# Mutating a nanobody against a transposase helix-turn-helix protein

The target is a transposase putative helix-turn-helix domain-containing protein from Bacillales.

Target sequence: MKRAYLIEIKPTTEQISKIRQTIGVCRYIYNLYISKNKEVYESEGKFLSGYDFSKWLNNIHTKECDQWIKEVSSKAVKQAIMNGDKAFKRFFKGLSKFPRYKKRRSNM

Starting nanobody, numbered sequentially: EVQLLESGGGLVQPGGSLRLSCAASGFTSRTYVDSWVRQAPGKGPEWVSGILSGGSYTYYADSVKGRFTISRDNSKNTLYLQMNSLRAEDTAVYYCARREFDPNYDGKEYRGQGTLVTVSS

Backbone model:
């Protein structure tokens, strides 16, 4: 699909707020996955798959903190984790540099 | 001072085997990926295989799967590439490489001087 969808989309103020909340949570989850992987790699020399991170996130982390993550679409959270997993795999195969933390953009 | 020193190259007949070694010294980072990269005459570099520093995860280019095996001996800080069933198209200079990684900064990348492997009758 070409980049012409702007004509079709005119979100309300509330819809803009929800989109920004979702983007922020997905950025946080992506960065948390990178941080958790760095921690596991340094301590155990192991790669934490997106599947294992998702289990940790859902079964341990969100029961103790960051419970607000559950207010965002689980599909969006799963996609953020999958993007991190793909980034690590591309790095391991020599196809890209090591995944960098994503930065927040102030006017999003 | 950091060093990566390759050895074990040479002339071998098709179907033969070689084991390449890469001795690493002077490195202080504990977060890195080691790999083998080869460059055939007149061609660009081709990634061959990689291994994580602390684990047993290994990765291979499709062109070498089943014939090449990457390994390391942590007590000697040495990386190996066992190459079996060699073919003429495996002829190249083989380099070991270390890519240090950090999510806050671009990591440093190091490469040895290379060792020549020639597969010819």
């Amino acid at each position: 699909m070409k980049r012409a969808y702007l004509i079709e989309i005119k979100p309300t103020t509330e819809q803009i707020s929800k989109i920004r909340q979702t983007i922020g949570v997905c950025r946080y989850i992506y960065n948390l996955y990178i941080s958790k992987n760095k921690e596991v790699y340094e301590s155990e020399g192991k790669f934490l798959s997106g599947y294992d991170f998702s289990k940790w996130l859902n079964n341990i982390h969100t029961k103790e903190c960051d419970q607000w993550i559950k207010e965002v679409s689980s599909k969006a959270v799963k996609q953020a984790i999958m993007n991190g997993d793909k980034a690590f795999k591309r790095f391991f195969k020599g196809l890209s540099k090591f995944p960098r933390y994503k930065k927040r953009r102030s006017n999003m | 001072e950091v060093q990566l020193l390759e050895s074990g190259g040479g002339l071998v007949q098709p179907g033969g085997s070689l084991r390449l070694s890469c001795a690493a010294s002077g490195f202080t980072s504990r977060t890195y990926v080691d790999s083998w990269v080869r460059q055939a005459p007149g061609k660009g570099p081709e990634w061959v295989s990689g291994i994580l520093s602390g684990g047993s995860y290994t990765y291979y280019a499709d062109s070498v799967k089943g014939r090449f095996t990457i390994s390391r001996d942590n007590s000697k800080n040495t990386l190996y590439l066992q190459m079996n069933s060699l073919r003429a198209e495996d002829t190249a200079v083989y380099y070991c490489a270390r890519r240090e990684f950090d999510p806050n900064y671009d990591g440093k990348e190091y490469r040895g001087q290379g060792t020549l492997v020639t597969v010819s009758s």

All structures and binding effects here are computed rather than measured.

## 1. D102E+P103D

Mutant D102E+P103D has lower predicted affinity than the starting design, which is the reference until a mutant improves on it. In CDR3, P103 nestles among target I34, K38, F98 and Y101, while binder D102 only grazes the surface. The mutant cannot be placed reliably, but a carboxylate plausibly suits that largely nonpolar patch less well than proline does.

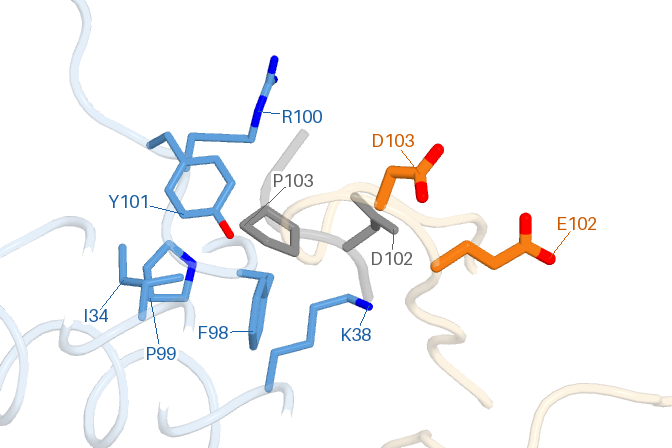
D102E+P103D overlaid on the reference pose near target I34, K38, F98 and Y101, with old side chains gray, new ones orange and target residues blue. The close-ups each come from a single predicted structure, whose polar contacts are dashed; the text counts only contacts that most of the models share.

## 2. G107S

Built from the reference, G107S is predicted to be the weaker binder. G107 in CDR3 has no consistent target contact and the mutant's pose is uncertain, so contacts do not explain the loss. The loop may need glycine's backbone freedom.

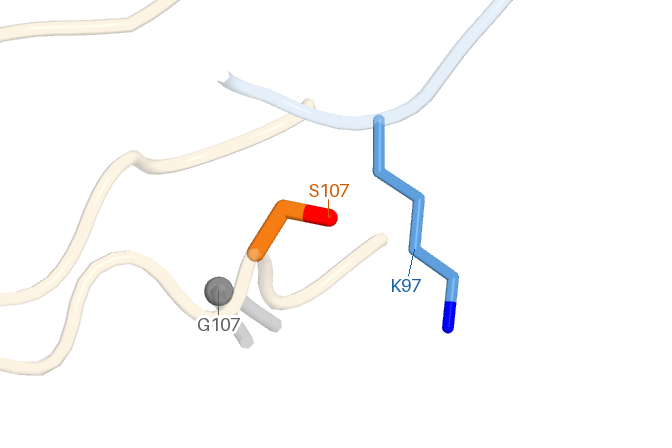
G107S overlaid on the reference pose, with target K97.

## 3. T31F+G54S+Y105D

With T31F+G54S+Y105D, the nanobody's predicted hold loosens. T31 in CDR1 rests against target Y41 and E42, whereas binder G54 and Y105 make only glancing contact. A bulky ring could crowd position 31, but without a dependable pose or separate mutants, the cause stays open.

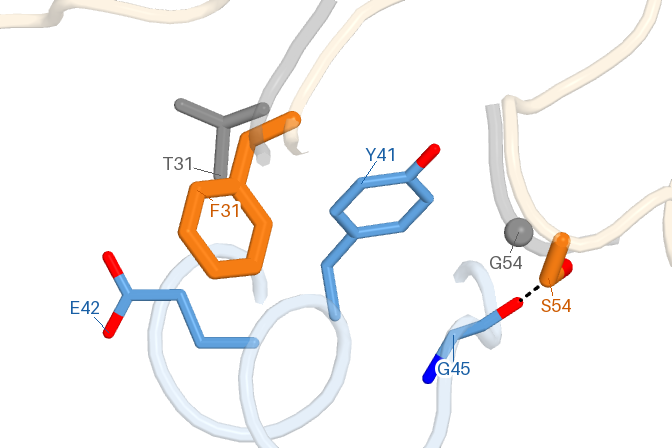
T31F and G54S near target Y41, E42 and G45.

## 4. R30W+G54Y+D106Q

For predicted binding, R30W+G54Y+D106Q is neither a clear gain nor a clear loss, so the reference stays. In CDR2, Y54 reaches target E44 and G45. In CDR3, D106Q trades salt bridges to target K97 and R100 for hydrogen bonds to R100 and the F98 backbone. Binder W30 finds no steady partner. The new contacts may offset the lost charge pairing.

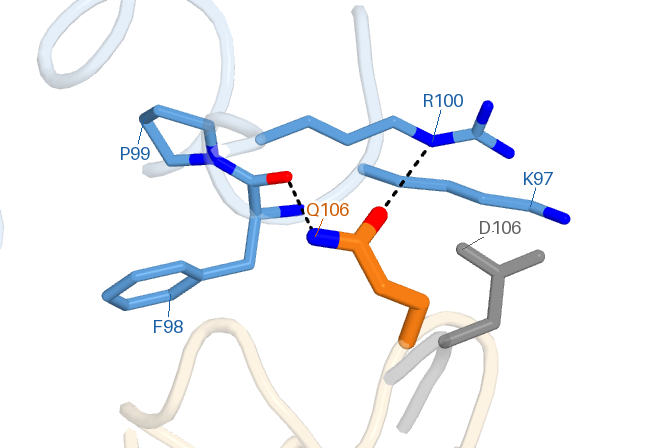
D106Q beside target K97, F98 and R100.

## 5. T31R+Y59L

Predicted affinity is higher for T31R+Y59L, which becomes the reference. Where threonine simply touched target Y41 and E42, binder R31 hydrogen-bonds to the backbones of Y41, E42 and S43. Arginine is well suited to the exposed carbonyls at such a helix end. In CDR2, L59 keeps tyrosine's contact with target F92 but drops K93.

The pose also shifts: binder L52 gains target G45 and K46, while binder S53 loses its hydrogen bonds to target Y41. Neither mutation can be credited alone.

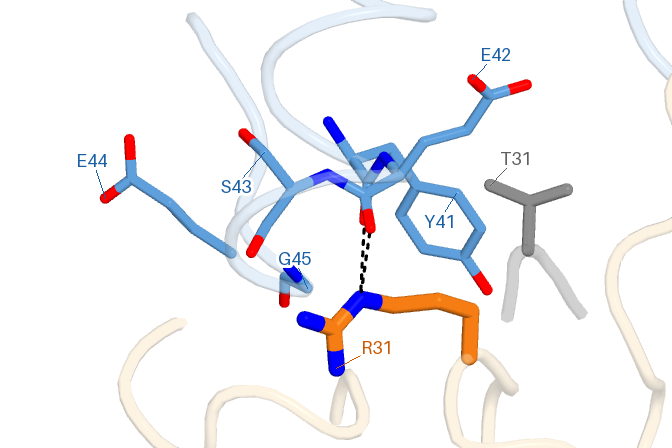
T31R with target Y41 through G45.

## 6. R99T

Made from the new reference, R99T is a much weaker binder in the prediction. R99 in CDR3 hydrogen-bonds to the target backbone at F91 and S96 and lies against F91 and G94. Threonine is probably too short to do the same, although its placement is unresolved.

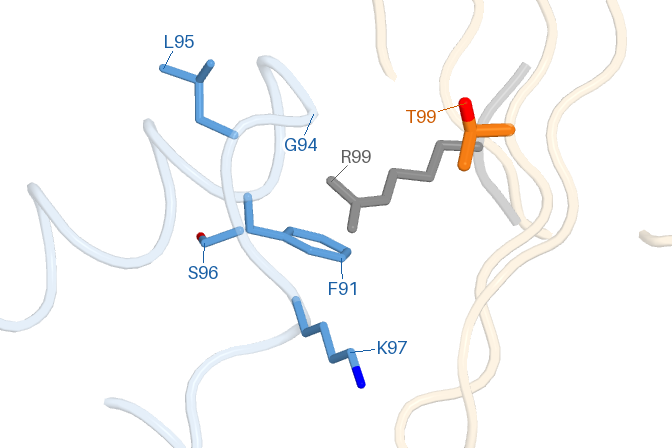
R99T near target F91, G94 and S96.

## 7. V33I

With V33I, the modelled hold tightens, and the mutation is carried forward. In CDR1, valine touches only target F92, while isoleucine reaches both F91 and F92. Its extra carbon likely fills space beside these aromatic rings. Elsewhere, binder L59 picks up target K93 and binder Y57 picks up target S49, though binder Y32 loses a backbone hydrogen bond to target Y41.

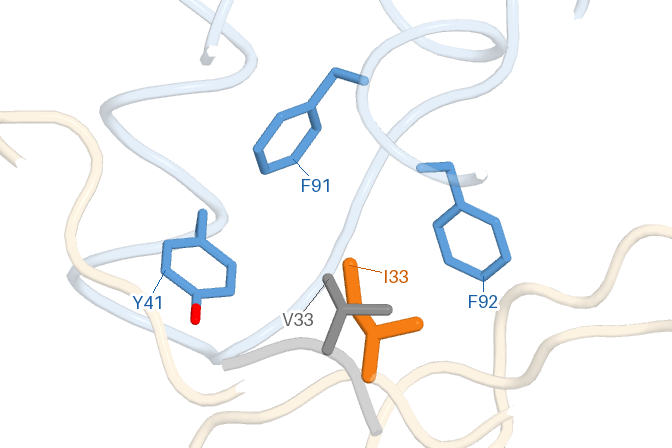
V33I with target Y41, F91 and F92.

## 8. R31Y+L59Y

In predicted binding, R31Y+L59Y is a large step backward. Binder R31 hydrogen-bonds to the backbone of target Y41 and E42, and binder L59 sits against target K89, F92 and K93. No trustworthy pose emerges. Tyrosine probably cannot reproduce arginine's bonding, but restoring the ring at 59 may also cost something.

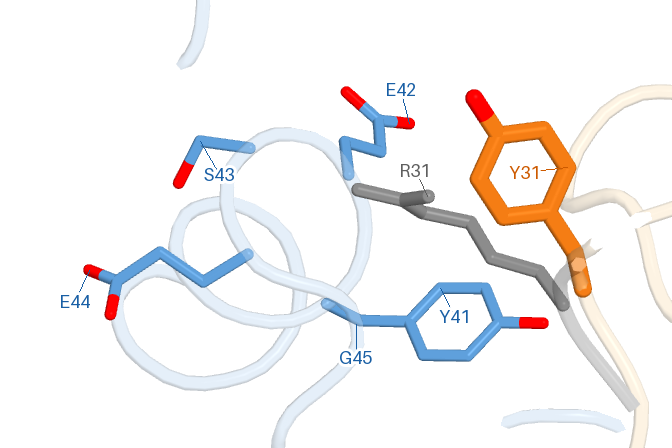
R31Y overlaid on the reference pose beside target Y41 through G45.

## 9. R31Y+R99K+D102G

Mutant R31Y+R99K+D102G has far lower computed affinity. It replaces two arginines that bond to the target backbone, at Y41 and E42 for binder R31 and at F91 and F92 for binder R99. Lysine keeps the charge but lacks arginine's branched array of donors. Removing binder D102 might ease repulsion from target E42, yet any benefit is outweighed. The new contacts are uncertain.

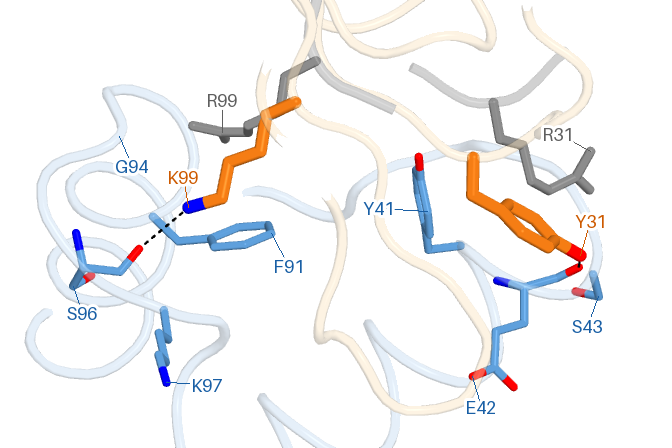
R31Y and R99K with target Y41, E42, F91 and S96.

## 10. G50L+L52I+R99I

G50L+L52I+R99I is expected to bind far more weakly than the reference. In CDR2, L52 fits among target Y41, K46, F47 and F92, and binder G50 just brushes F92. Added bulk and altered branching could disturb this fit, while an isoleucine side chain cannot supply binder R99's hydrogen bonds. The mutant's pose is too uncertain to distinguish these explanations.

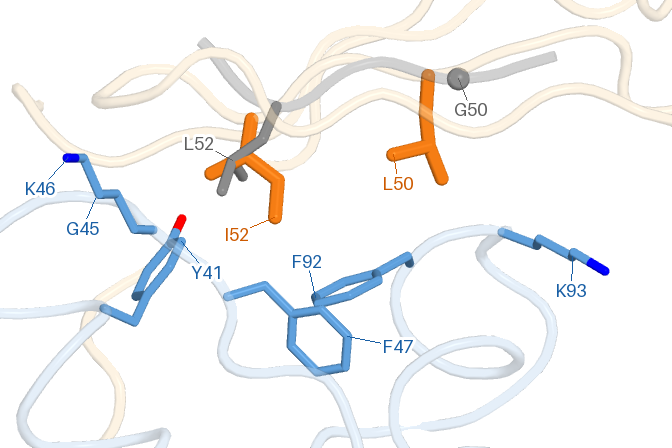
G50L and L52I near target Y41, F47 and F92.

## 11. I33L+Y57V+D102N

With I33L+Y57V+D102N, the predicted hold loosens sharply. Binder I33 contacts target F91 and F92, and Y57 in CDR2 covers target F47, S49 and F92. Reshaping one and shrinking the other may spoil that packing, though there is no reliable pose to check. Neutralizing binder D102 near target E42 does not rescue the combination.

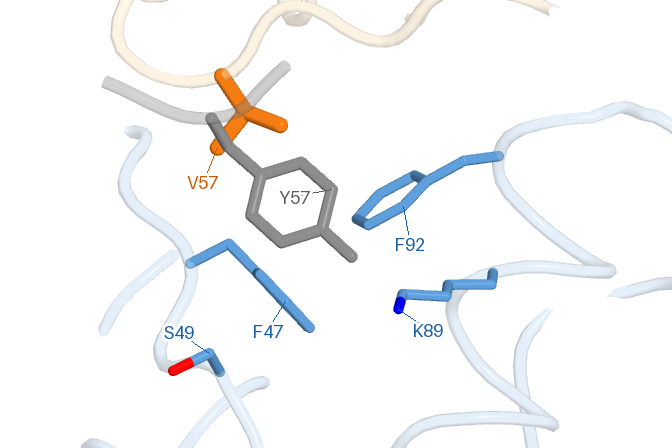
Y57V with target F47, S49, K89 and F92.

## 12. S56R

For computed binding, S56R is a major setback. S56 in CDR2 skims target K46, and the arginine finds no lasting contact. Meanwhile, binder Y57 loses target S49 and binder L59 loses target K93. This suggests a disturbed loop, although the contacts only partly explain so large a drop.

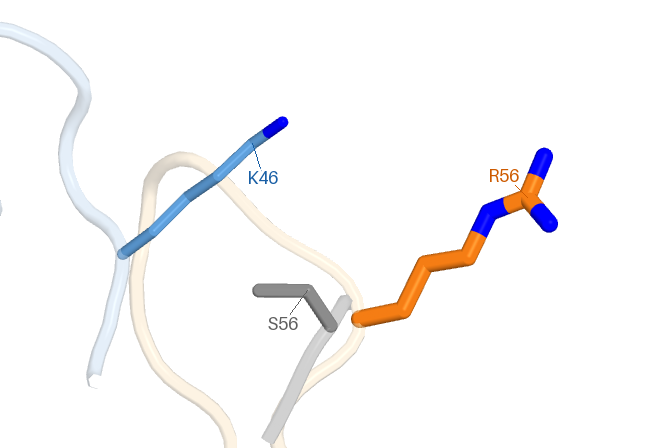
S56R near target K46.

## 13. G54S+S56R+Y57N

Predicted affinity is higher for G54S+S56R+Y57N, making it the reference. All three CDR2 residues now hydrogen-bond to the target backbone: binder S54 to G45, R56 to E44 and N57 to F47. Glycine had no steady contact, and asparagine retains tyrosine's contacts with target F47 and F92. Binder R31 also swaps its backbone bonds for a salt bridge to target E42.

S56R alone was strongly unfavorable, so context matters. Perhaps its new neighbors let the arginine settle along the target loop.

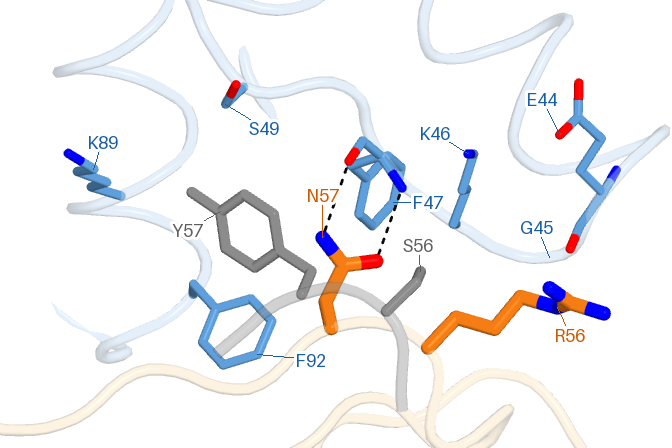
Y57N and S56R with target E44 through F47 and F92.

## 14. S35M+N57F+D106E

Built on this reference, S35M+N57F+D106E is predicted to be much the weaker binder. Binder F57 still meets target F47 and F92, but loses K46 and the hydrogen bond to the F47 backbone. Binder M35 gains target K93, and binder E106 preserves the salt bridge to target K97. N57F is the likeliest cause, though it is not isolated.

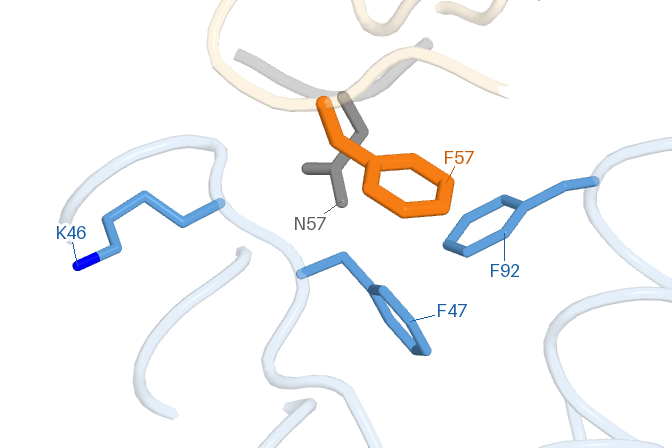
N57F beside target K46, F47 and F92.

## 15. S54R+N57F

With S54R+N57F, the modelled grip loosens greatly. Binder R54 still touches target G45, and binder F57 touches target F47 and F92, but both positions lose their hydrogen bonds to the backbone. Gains elsewhere, including a bond from binder S53 to target Y41, do not compensate. Both N57F mutants suggest that this version of CDR2 depends on polar contacts.

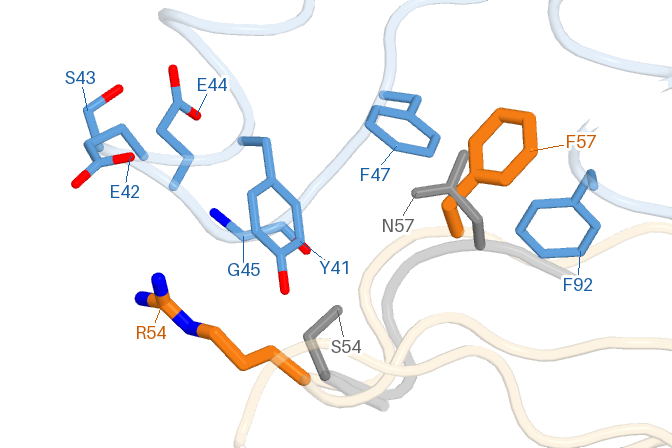
N57F and S54R near target G45, F47 and F92.

## 16. K108R

In predicted binding, K108R is about level with the reference and is not kept. Neither side chain at this CDR3 position steadily contacts the target, and the charge is conserved, which fits a neutral result.

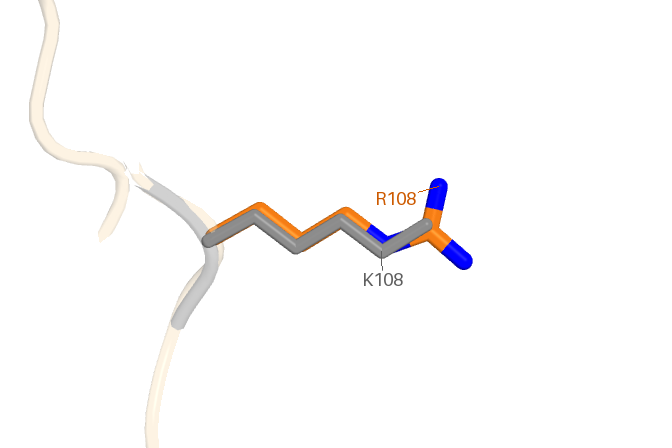
K108R, with no target residue close enough to draw.

## 17. R31Y+L52F+R56K

Mutant R31Y+L52F+R56K has far lower predicted affinity. Binder Y31 stays against target Y41 but loses the salt bridge to E42. Binder F52 exchanges target K46 for F92, and binder F101 loses target F47, while binder K56 keeps arginine's contacts. Every mutant containing R31Y fares badly, but it never appears alone, and the larger ring at 52 may contribute.

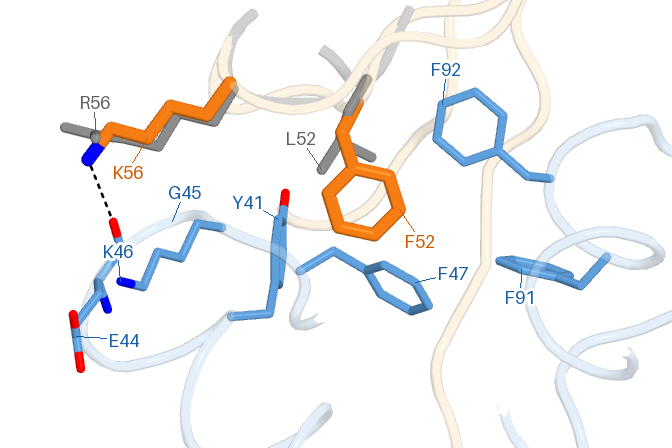
L52F and R56K with target Y41, E44, K46, F47 and F92.

## What the predictions favor

The best design is mutant 13, carrying T31R+V33I+G54S+S56R+Y57N+Y59L. Its predicted binding is far better than the starting design's, with moderate confidence in the interface.

Final sequence: EVQLLESGGGLVQPGGSLRLSCAASGFTSRRYIDSWVRQAPGKGPEWVSGILSSGRNTLYADSVKGRFTISRDNSKNTLYLQMNSLRAEDTAVYYCARREFDPNYDGKEYRGQGTLVTVSS

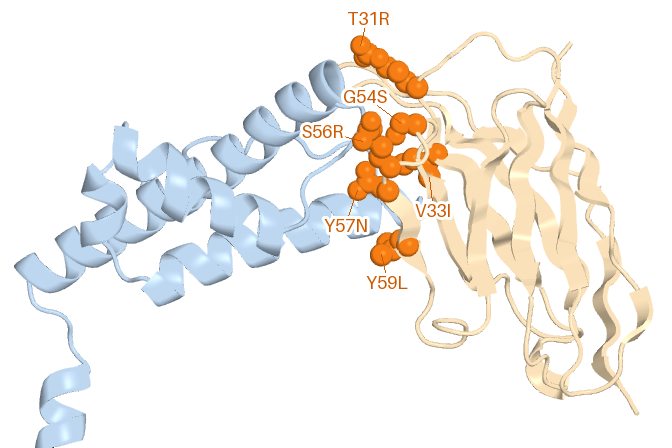
The final complex, with the target pale blue, the binder pale orange and mutated side chains as orange spheres.

The predictions favor hydrophobic packing around target Y41, F47, F91 and F92, supplied by binder I33, L52, L59 and F101. Among these, only isoleucine at 33 has its benefit isolated. Binder W47 and P103 extend the contact to target K93 and to K38 and F98, respectively.

Around that core, they favor hydrogen bonds to exposed target backbone: binder S54, R56 and N57 as a set along target E44 to F47, and binder R99 at target F91 and S96. Complementary charges pair binder R31 with target E42 and binder D106 with target K97, though the latter pair appears replaceable.

On the binder, the predictions argue against shortening R99 to threonine, replacing G107 with serine, or adding R56 without its accompanying mutations. With less certainty, since the evidence comes from combinations, they also disfavor aromatics at 31, phenylalanine in place of N57 and an acid in place of P103.